# Redesigning a minibinder against a DsrE family protein

The binder covered a patch of helices and neighbouring loops on a DsrE family protein from Micrococcales, a surface where hydrophobic side chains lie among polar and charged groups. The starting design was a helical minibinder of 92 residues.

Target sequence: MSEQNKIAVVIYEPASGDISRVYRGLKTAAEFVEAGDDVAIVFDGSGVEALAALTDTSNPLHALLTSLKDDVRGACAYCATGHKVKDQLVAGGWPLLDQAAGEASIRDLVNEGRQVLNY

Starting binder sequence: SSMDELIEEFTELAIKALKEKDTKALLRTLGEIFIELEKMSMKEAEEFVRRFDVVYRRYLRENGIDSGNAYFVLGVLEDKLALLRKERAAAQ

The predicted pose of the binder on its target:
């Protein structure tokens, strides 16, 4: 059997921006998951808004997000507060990440031996 | 036909949203297409997406649209078909 890749997919793109980048990031994550790789998905910066938008069941990307639920590590806590989506993300059951002085720690992803793919 | 009318209406809405860079309108249009696909038999849904692809790509060319958000629409519709196939197979 081939060795397992360890990757992180970090999504910065807001839902109001180039939504195709959010889609590409999640599709890439799904490709690695399907192959049996170790995947961590993090929503950072403005990307916390994308997670909030995709949590809406009427969003056409909702099913793709749901299929990856166990691979989503979480969203930046500081960013979620600043973008006013914290309550929505908590209600959706999404972990908020604060290891880097209240923010998600990208350094933790690198320290885990992951290649980091940014969207 | 009713299918042809829906395809034309959804295409026009999607093209308008793309021209206006209105992501909310684009996502709303996709959501409406999903509702219609869920009403169709699997055969009808496959045919709808196939014919939509042809019409939509023609409109993109005629309007000079070549953006990531334009092609995202087609990818999401194919993903929806795959989901419907899986769900309906599991229900049998």
């Amino acid at each position: 059997m081939s060795e397992q890749n360890k990757i992180a997919v970090v999504i910065y793109e807001p839902a109001s921006g180039d939504i195709s980048r959010v889609y590409r990031g999640l599709k890439t994550a799904a490709e690695f998951v399907e192959a049996g790789d170790d995947v961590a998905i993090v929503f950072d910066g403005s990307g916390v808004e994308a997670l909030a938008a995709l949590t809406d069941t009427s969003n056409p990307l909702h099913a793709l997000l749901t299929s990856l639920k166990d691979d989503v590590r979480g969203a930046c806590a500081y960013c979620a507060t600043g973008h006013k989506v914290k309550d929505q993300l908590v209600a959706g059951g999404w972990p908020l990440l604060d290891q880097a002085a209240g923010e998600a720690s990208i350094r933790d992803l690198v320290n885990e031996g992951r290649q980091v793919l940014n969207y | 036909s009713s299918m042809d009318e829906l395809i034309e209406e959804f295409t026009e809405l999607a093209i308008k949203a793309l021209k206006e860079k209105d992501t909310k309108a684009l996502l709303r249009t996709l959501g409406e297409i999903f509702i219609e696909l869920e009403k169709m038999s699997m055969k009808e849904a496959e045919e709808f997406v196939r014919r939509f692809d042809v019409v939509y790509r023609r409109y993109l060319r005629e309007n000079g649209i070549d953006s990531g958000n334009a092609y995202f629409v087609l990818g999401v519709l194919e993903d929806k078909l795959a989901l419907l196939r899986k769900e309906r197979a599991a229900a049998q």

Each round applied several swaps to the incumbent, the best design up to that point, and compared the two. All the structures and outcomes described here were predicted by computation, and none was checked in the laboratory.

## Round 1: Leu27Lys, Leu30Met, Phe34Leu, Asn69Asp

In the binder's second helix, Leu27, Leu30 and Phe34 all rested against target Pro60. Asn69, in its fourth helix, hydrogen-bonded to the backbone of target Ile19 and Ser20.

The variant came out far behind in the prediction and could not be placed reliably on the target. Aspartate lacks asparagine's hydrogen-bond donor, and lysine brings charge to a nonpolar contact, so either may have contributed.

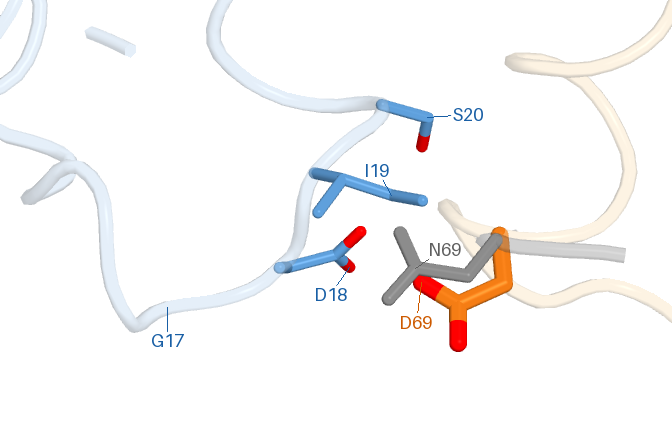
Binder swap Asn69Asp beside target Gly17, Asp18, Ile19 and Ser20, with the old side chain gray, the new one orange and the target residues blue. In every panel, a dashed line is a polar contact in that particular model; the text follows the consensus of the predictions, so the two can differ.

## Round 2: Leu27Tyr, Phe34Asn, Phe72Leu, Asp79Arg

Two swaps again altered the contact with target Pro60. The others replaced Phe72, which lay against target Ile19, Ser20, Tyr23 and Leu61, and Asp79, which hydrogen-bonded to target Tyr23 and formed a salt bridge with target Lys27.

By the score, this design was far inferior, and no dependable binding geometry emerged. One plausible cost was that arginine set a positive charge opposite the target's lysine.

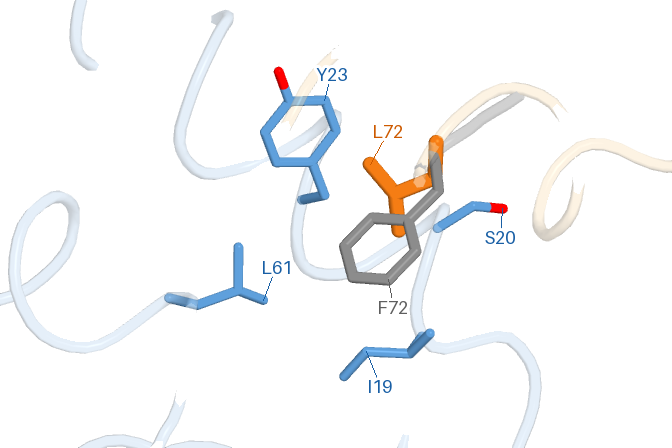
Phe72Leu, overlaid on the earlier design's pose, with target Ile19, Ser20, Tyr23 and Leu61.

## Round 3: Leu27Lys, Phe34Tyr

This round changed only Leu27 and Phe34, both neighbours of target Pro60. The pair fell far behind in the prediction, leaving the binder's position uncertain. Proline offers a nonpolar ring, which probably suits hydrocarbon better than an added amine or hydroxyl, although the effects of the two swaps could not be separated.

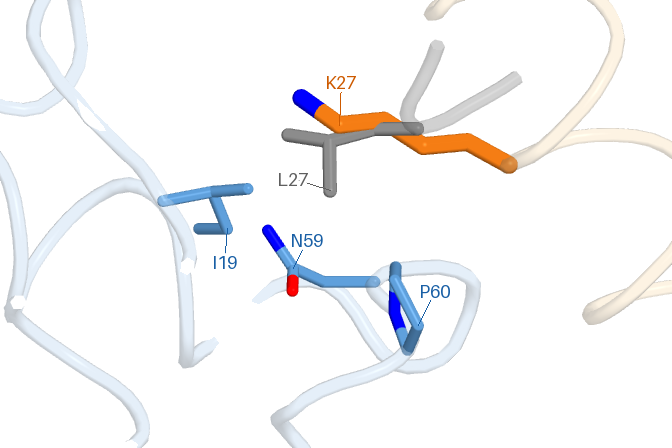
Leu27Lys with target Ile19, Asn59 and Pro60.

## Round 4: Leu30Ile, Phe72Met

Binder Leu30 touched target Pro60, while the ring of binder Phe72 spanned target Ile19, Ser20, Tyr23 and Leu61.

The variant proved far superior by the score and became the incumbent. Ile30 kept the proline contact, and Met72 kept target Ile19, Ser20 and Tyr23 but lost Leu61. The contacts alone did not explain the gain. Both swaps preserved hydrophobicity while changing shape, so either may have improved the fit.

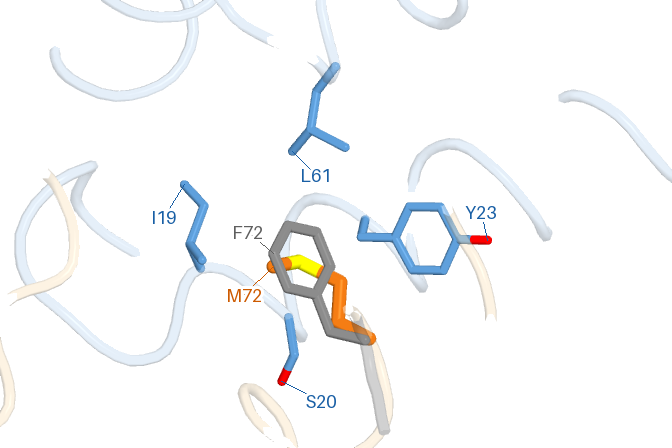
Phe72Met among target Ile19, Ser20, Tyr23 and Leu61.

## Round 5: Thr23Leu, Asn69Lys, Met72Ile, Asp79Ala

Binder Thr23 hydrogen-bonded to the target backbone at Gly17, as binder Asn69 did at Ile19 and Ser20. Met72 covered target Ile19, Ser20 and Tyr23, and Asp79 engaged target Tyr23 and Lys27.

The prediction put this combination far behind, with no trustworthy model of the complex. Replacing several polar anchors at once probably removed interactions that oriented the binder.

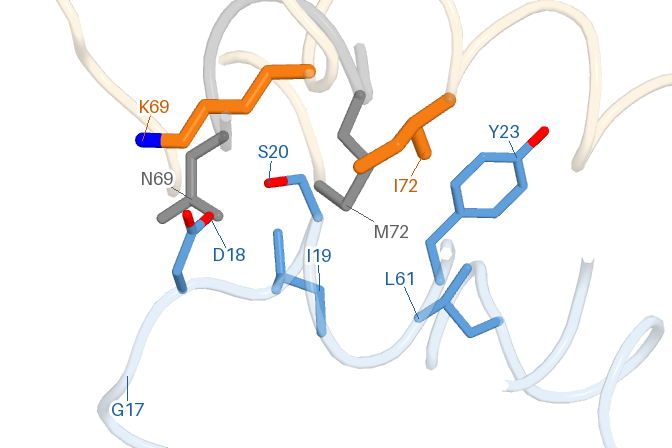
Met72Ile and Asn69Lys with target Gly17 to Ser20, Tyr23 and Leu61.

## Round 6: Ile30Val, Phe34Arg, Asn69Gln, Gly75Asn

Ile30 and Phe34 flanked target Pro60. Asn69 touched target Asp18 besides making its backbone bonds, and Gly75 bonded through its own backbone to target Tyr23.

The result was inferior by the score. Val30 and Arg34 still reached the proline, and Asn75 met target Tyr23 and hydrogen-bonded to target Arg24. Gln69 kept the bond to target Ile19 but lost the one to Ser20, suggesting that the longer amide matched this backbone less well.

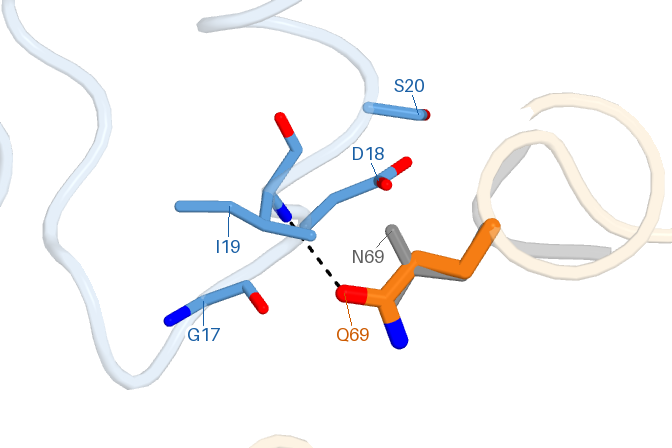
Asn69Gln beside target Gly17, Asp18, Ile19 and Ser20.

## Round 7: Phe34Gly, Gly68Ser, Asn69Phe, Met72Gln

Gly68 only grazed target Asp18 and Ser20. Phe34 contacted target Pro60, Asn69 held the target backbone, and Met72 lay over target Ile19, Ser20 and Tyr23.

This variant came out far behind, and its placement was unresolved. The likely costs were less nonpolar packing at binder positions 34 and 72 and a ring at 69 that could not replace the amide's hydrogen bonds.

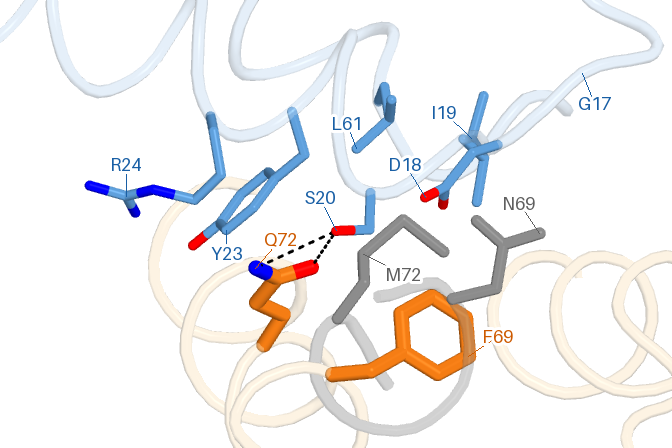
Met72Gln and Asn69Phe with target Gly17 to Ser20, Tyr23, Arg24 and Leu61.

## Round 8: Phe34Met, Asn69Arg

The swaps replaced the ring against target Pro60 and the amide bonded to target Ile19 and Ser20. The design finished behind the incumbent in the prediction.

Met34 retained the proline contact. Arg69 formed a salt bridge with target Asp18 and hydrogen bonds with target Gly17 and Ser20, but none with Ile19. The new charge pair apparently did not repay the loss of the compact amide, the aromatic ring, or both.

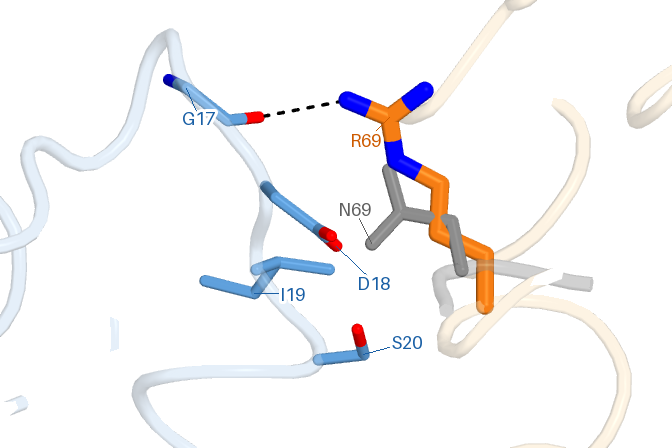
Asn69Arg beside target Gly17, Asp18, Ile19 and Ser20.

## Round 9: Lys21Asn, Glu62Arg, Ala82Glu

Binder Lys21 lay in a loop, Glu62 in the third helix and Ala82 in the fourth, all without lasting contact with the target. The variant was about level by the score, and the incumbent stayed. The new residues made no steady contacts either, which probably explains why their altered charges mattered so little.

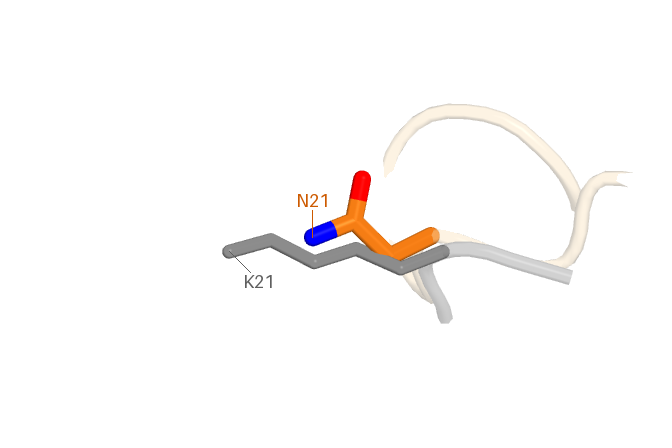
Lys21Asn, with no target residue near enough to be drawn.

## Round 10: Thr23Val, Glu32Gly, Gly75Asp

Binder Thr23 bonded to the backbone of target Gly17 and touched target Ile19. Glu32 had no regular partner on the target, and the backbone of Gly75 bonded to target Tyr23.

This design came out ahead in the prediction, and all three swaps were carried forward. Val23 nestled against target Ser16 and Ile19, while binder Asn69 picked up a bond to target Gly17. Asp75 leaned on target Tyr23 and formed a salt bridge with target Arg24. That charge pairing is a plausible source of the gain, though it was not tested alone.

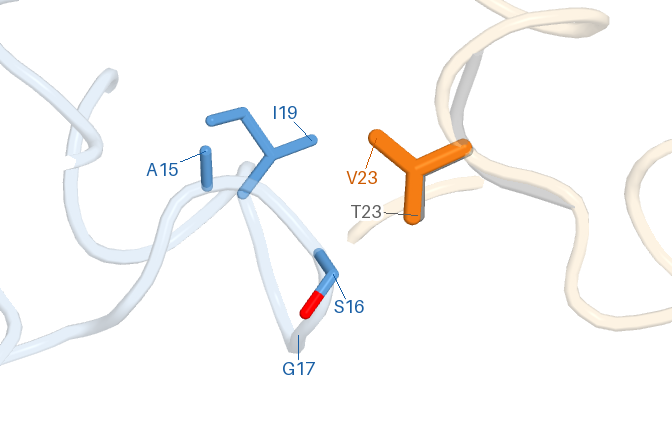
Thr23Val with target Ala15, Ser16, Gly17 and Ile19.

## Round 11: Val23His, Asn69Met

Val23 touched target Ser16 and Ile19, and Asn69 now bonded to the backbone of target Gly17, Ile19 and Ser20. Replacing both gave a design far inferior by the score.

His23 bonded to target Gly17 but gave up valine's packing. Met69 lay against target Asp18, Ile19 and Ser20 without hydrogen bonds, which suggests that filling the space was a poor substitute for pairing with the backbone.

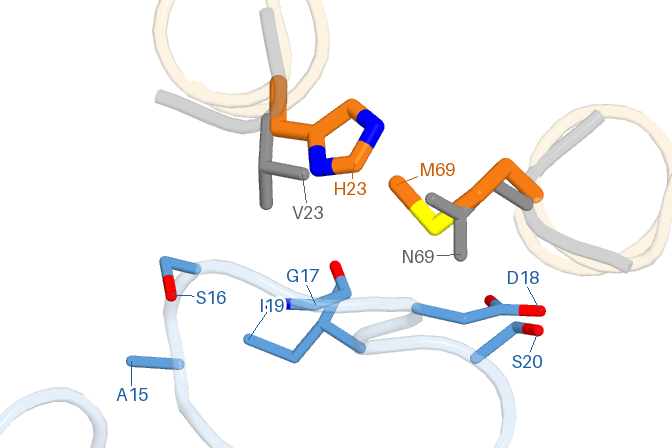
Asn69Met and Val23His along target Ala15 to Ser20.

## Round 12: Leu27Val, Gly31Trp, Asp75Val

Leu27 rested on target Pro60, which binder Gly31 merely brushed. Asp75 contacted target Tyr23 and paired with target Arg24.

In the prediction the variant trailed far behind. Val27 reached target Asn59 and Pro60, and Trp31 reached target Ser58 and Pro60, while Val75 kept the tyrosine contact without the salt bridge. The lost charge pair or the bulk of tryptophan may have outweighed the added contacts.

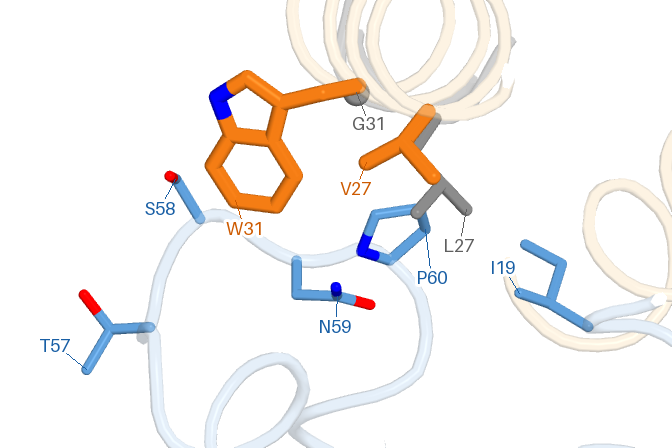
Leu27Val and Gly31Trp with target Ile19 and Thr57 to Pro60.

## Round 13: Asn69Thr, Met72Gln, Asp75Trp, Val76Ile

All four swaps fell in the binder's fourth helix. Asn69 held the target backbone, and Met72, Asp75 and Val76 surrounded target Tyr23, with Asp75 also bridging to target Arg24.

The design was far inferior by the score and yielded no convincing arrangement of the two proteins. Hydrogen bonding, packing and charge pairing may all have suffered together.

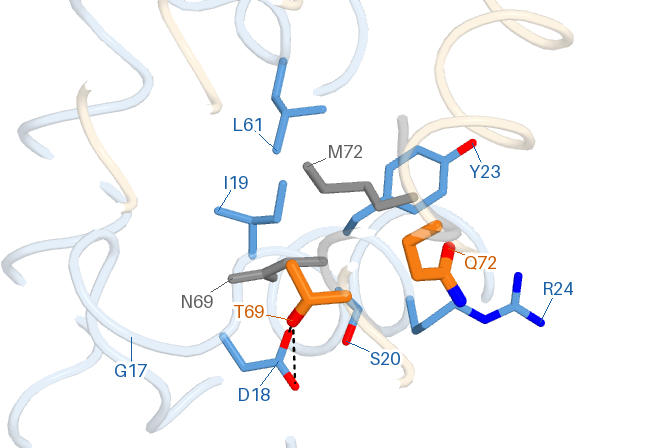
Asn69Thr and Met72Gln with target Gly17 to Ser20, Tyr23, Arg24 and Leu61.

## Round 14: Phe34Met, Asn69Trp, Val76Leu

Phe34 touched target Pro60, Asn69 bonded to target Gly17, Ile19 and Ser20, and Val76 met target Tyr23.

The variant landed far behind in the prediction, without a reliable bound structure. Met34 had been compatible with a defined complex in round 8, so suspicion falls more on the bulky Trp69 or on Leu76.

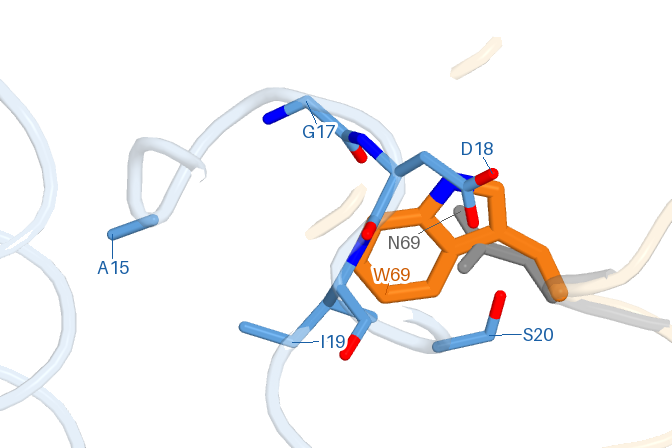
Asn69Trp, overlaid on the earlier design's pose, with target Ala15 and Gly17 to Ser20.

## Round 15: Ser2Leu, Gly31Gln, Arg61Ala, Leu74Pro

Gly31 made only glancing contact with target Pro60. Binder Ser2, Arg61 and Leu74, in the first, third and fourth helices, had no persistent contact with the target.

Superior by the score, this variant became the incumbent. Gln31 settled against target Ser58, and the unchanged binder Val76 gained a contact with target Leu61. The other new residues stayed off the interface. The added packing may have helped, but no single swap could be credited. Proline usually strains a helix, so Pro74 should not be taken as a general recipe.

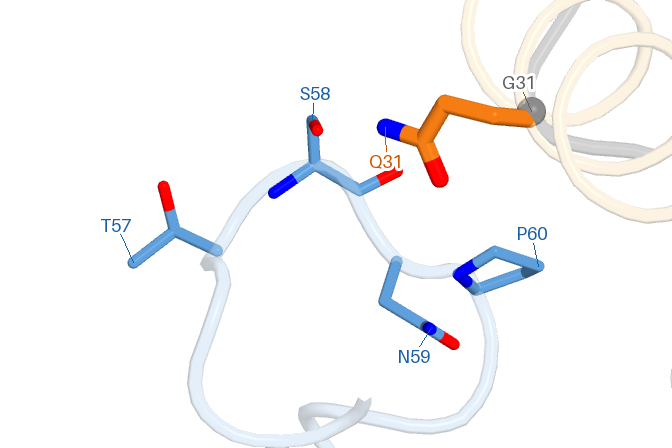
Gly31Gln with target Thr57, Ser58, Asn59 and Pro60.

## Round 16: Glu9Ile, Ile30Leu, Asp75Gly

Glu9, in the binder's first helix, had no steady target partner. The other swaps restored the starting residues in place of Ile30, against target Pro60, and Asp75, against target Tyr23 and Arg24.

The design came out behind in the prediction. Leu30 still touched the proline, and Gly75 recovered its backbone bond to the tyrosine, but the salt bridge disappeared. This supported a role for Asp75 without isolating it.

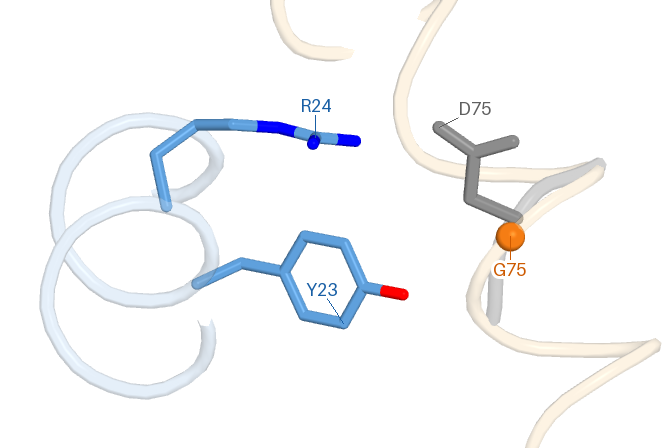
Asp75Gly beside target Tyr23 and Arg24.

## Round 17: Leu27Ile, Ile30Thr, Asn69Leu, Asp75Glu

Leu27 and Ile30 bordered target Pro60, Asn69 bonded to the target backbone, and Asp75 paired with target Arg24.

By the score the variant was far inferior, and its docking remained uncertain. Glutamate preserved the negative charge, so likelier causes were the loss of the amide at binder position 69 and a polar threonine beside the proline.

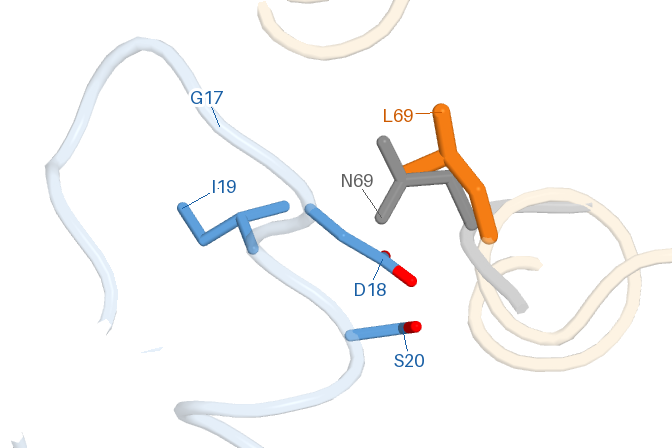
Asn69Leu beside target Gly17, Asp18, Ile19 and Ser20.

## The final design

The best design was the incumbent from round 15, which combined the swaps of rounds 4, 10 and 15. It was far superior to the start by the score, and its interface was predicted with confidence.

Final binder sequence: SLMDELIEEFTELAIKALKEKDVKALLRTIQGIFIELEKMSMKEAEEFVRRFDVVYRRYLAENGIDSGNAYMVPDVLEDKLALLRKERAAAQ

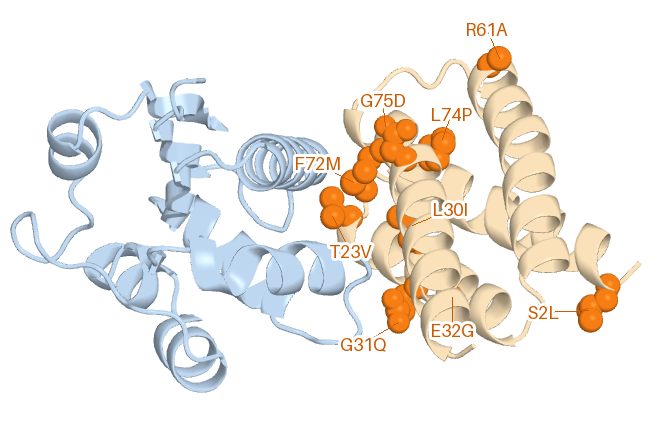
The final complex, with the target pale blue, the binder pale orange and the side chains that differ from the start as orange spheres.

## What this target wants from a binder

Because swaps came in groups, the preferences at individual positions are inferences. On the binder's second helix, the predictions favor hydrophobic Leu27, Ile30 and Phe34 around target Pro60, with a small nonpolar Val23 against target Ser16 and Ile19 and Gln31 against target Ser58.

On the fourth helix, they favor a short amide, Asn69, for the backbone of target Gly17, Ile19 and Ser20; every variant that replaced it came out behind. Nonpolar Met72 and Val76 together cover target Ile19, Tyr23 and Leu61, while the acidic Asp75 and Asp79 pair with target Arg24 and Lys27, respectively.

The predictions argue against polar or charged replacements in the cluster around the proline, against removing either aspartate, and against tryptophan at binder positions 31, 69 or 75. They favor keeping this match of shape and chemistry over adding contacts at its expense.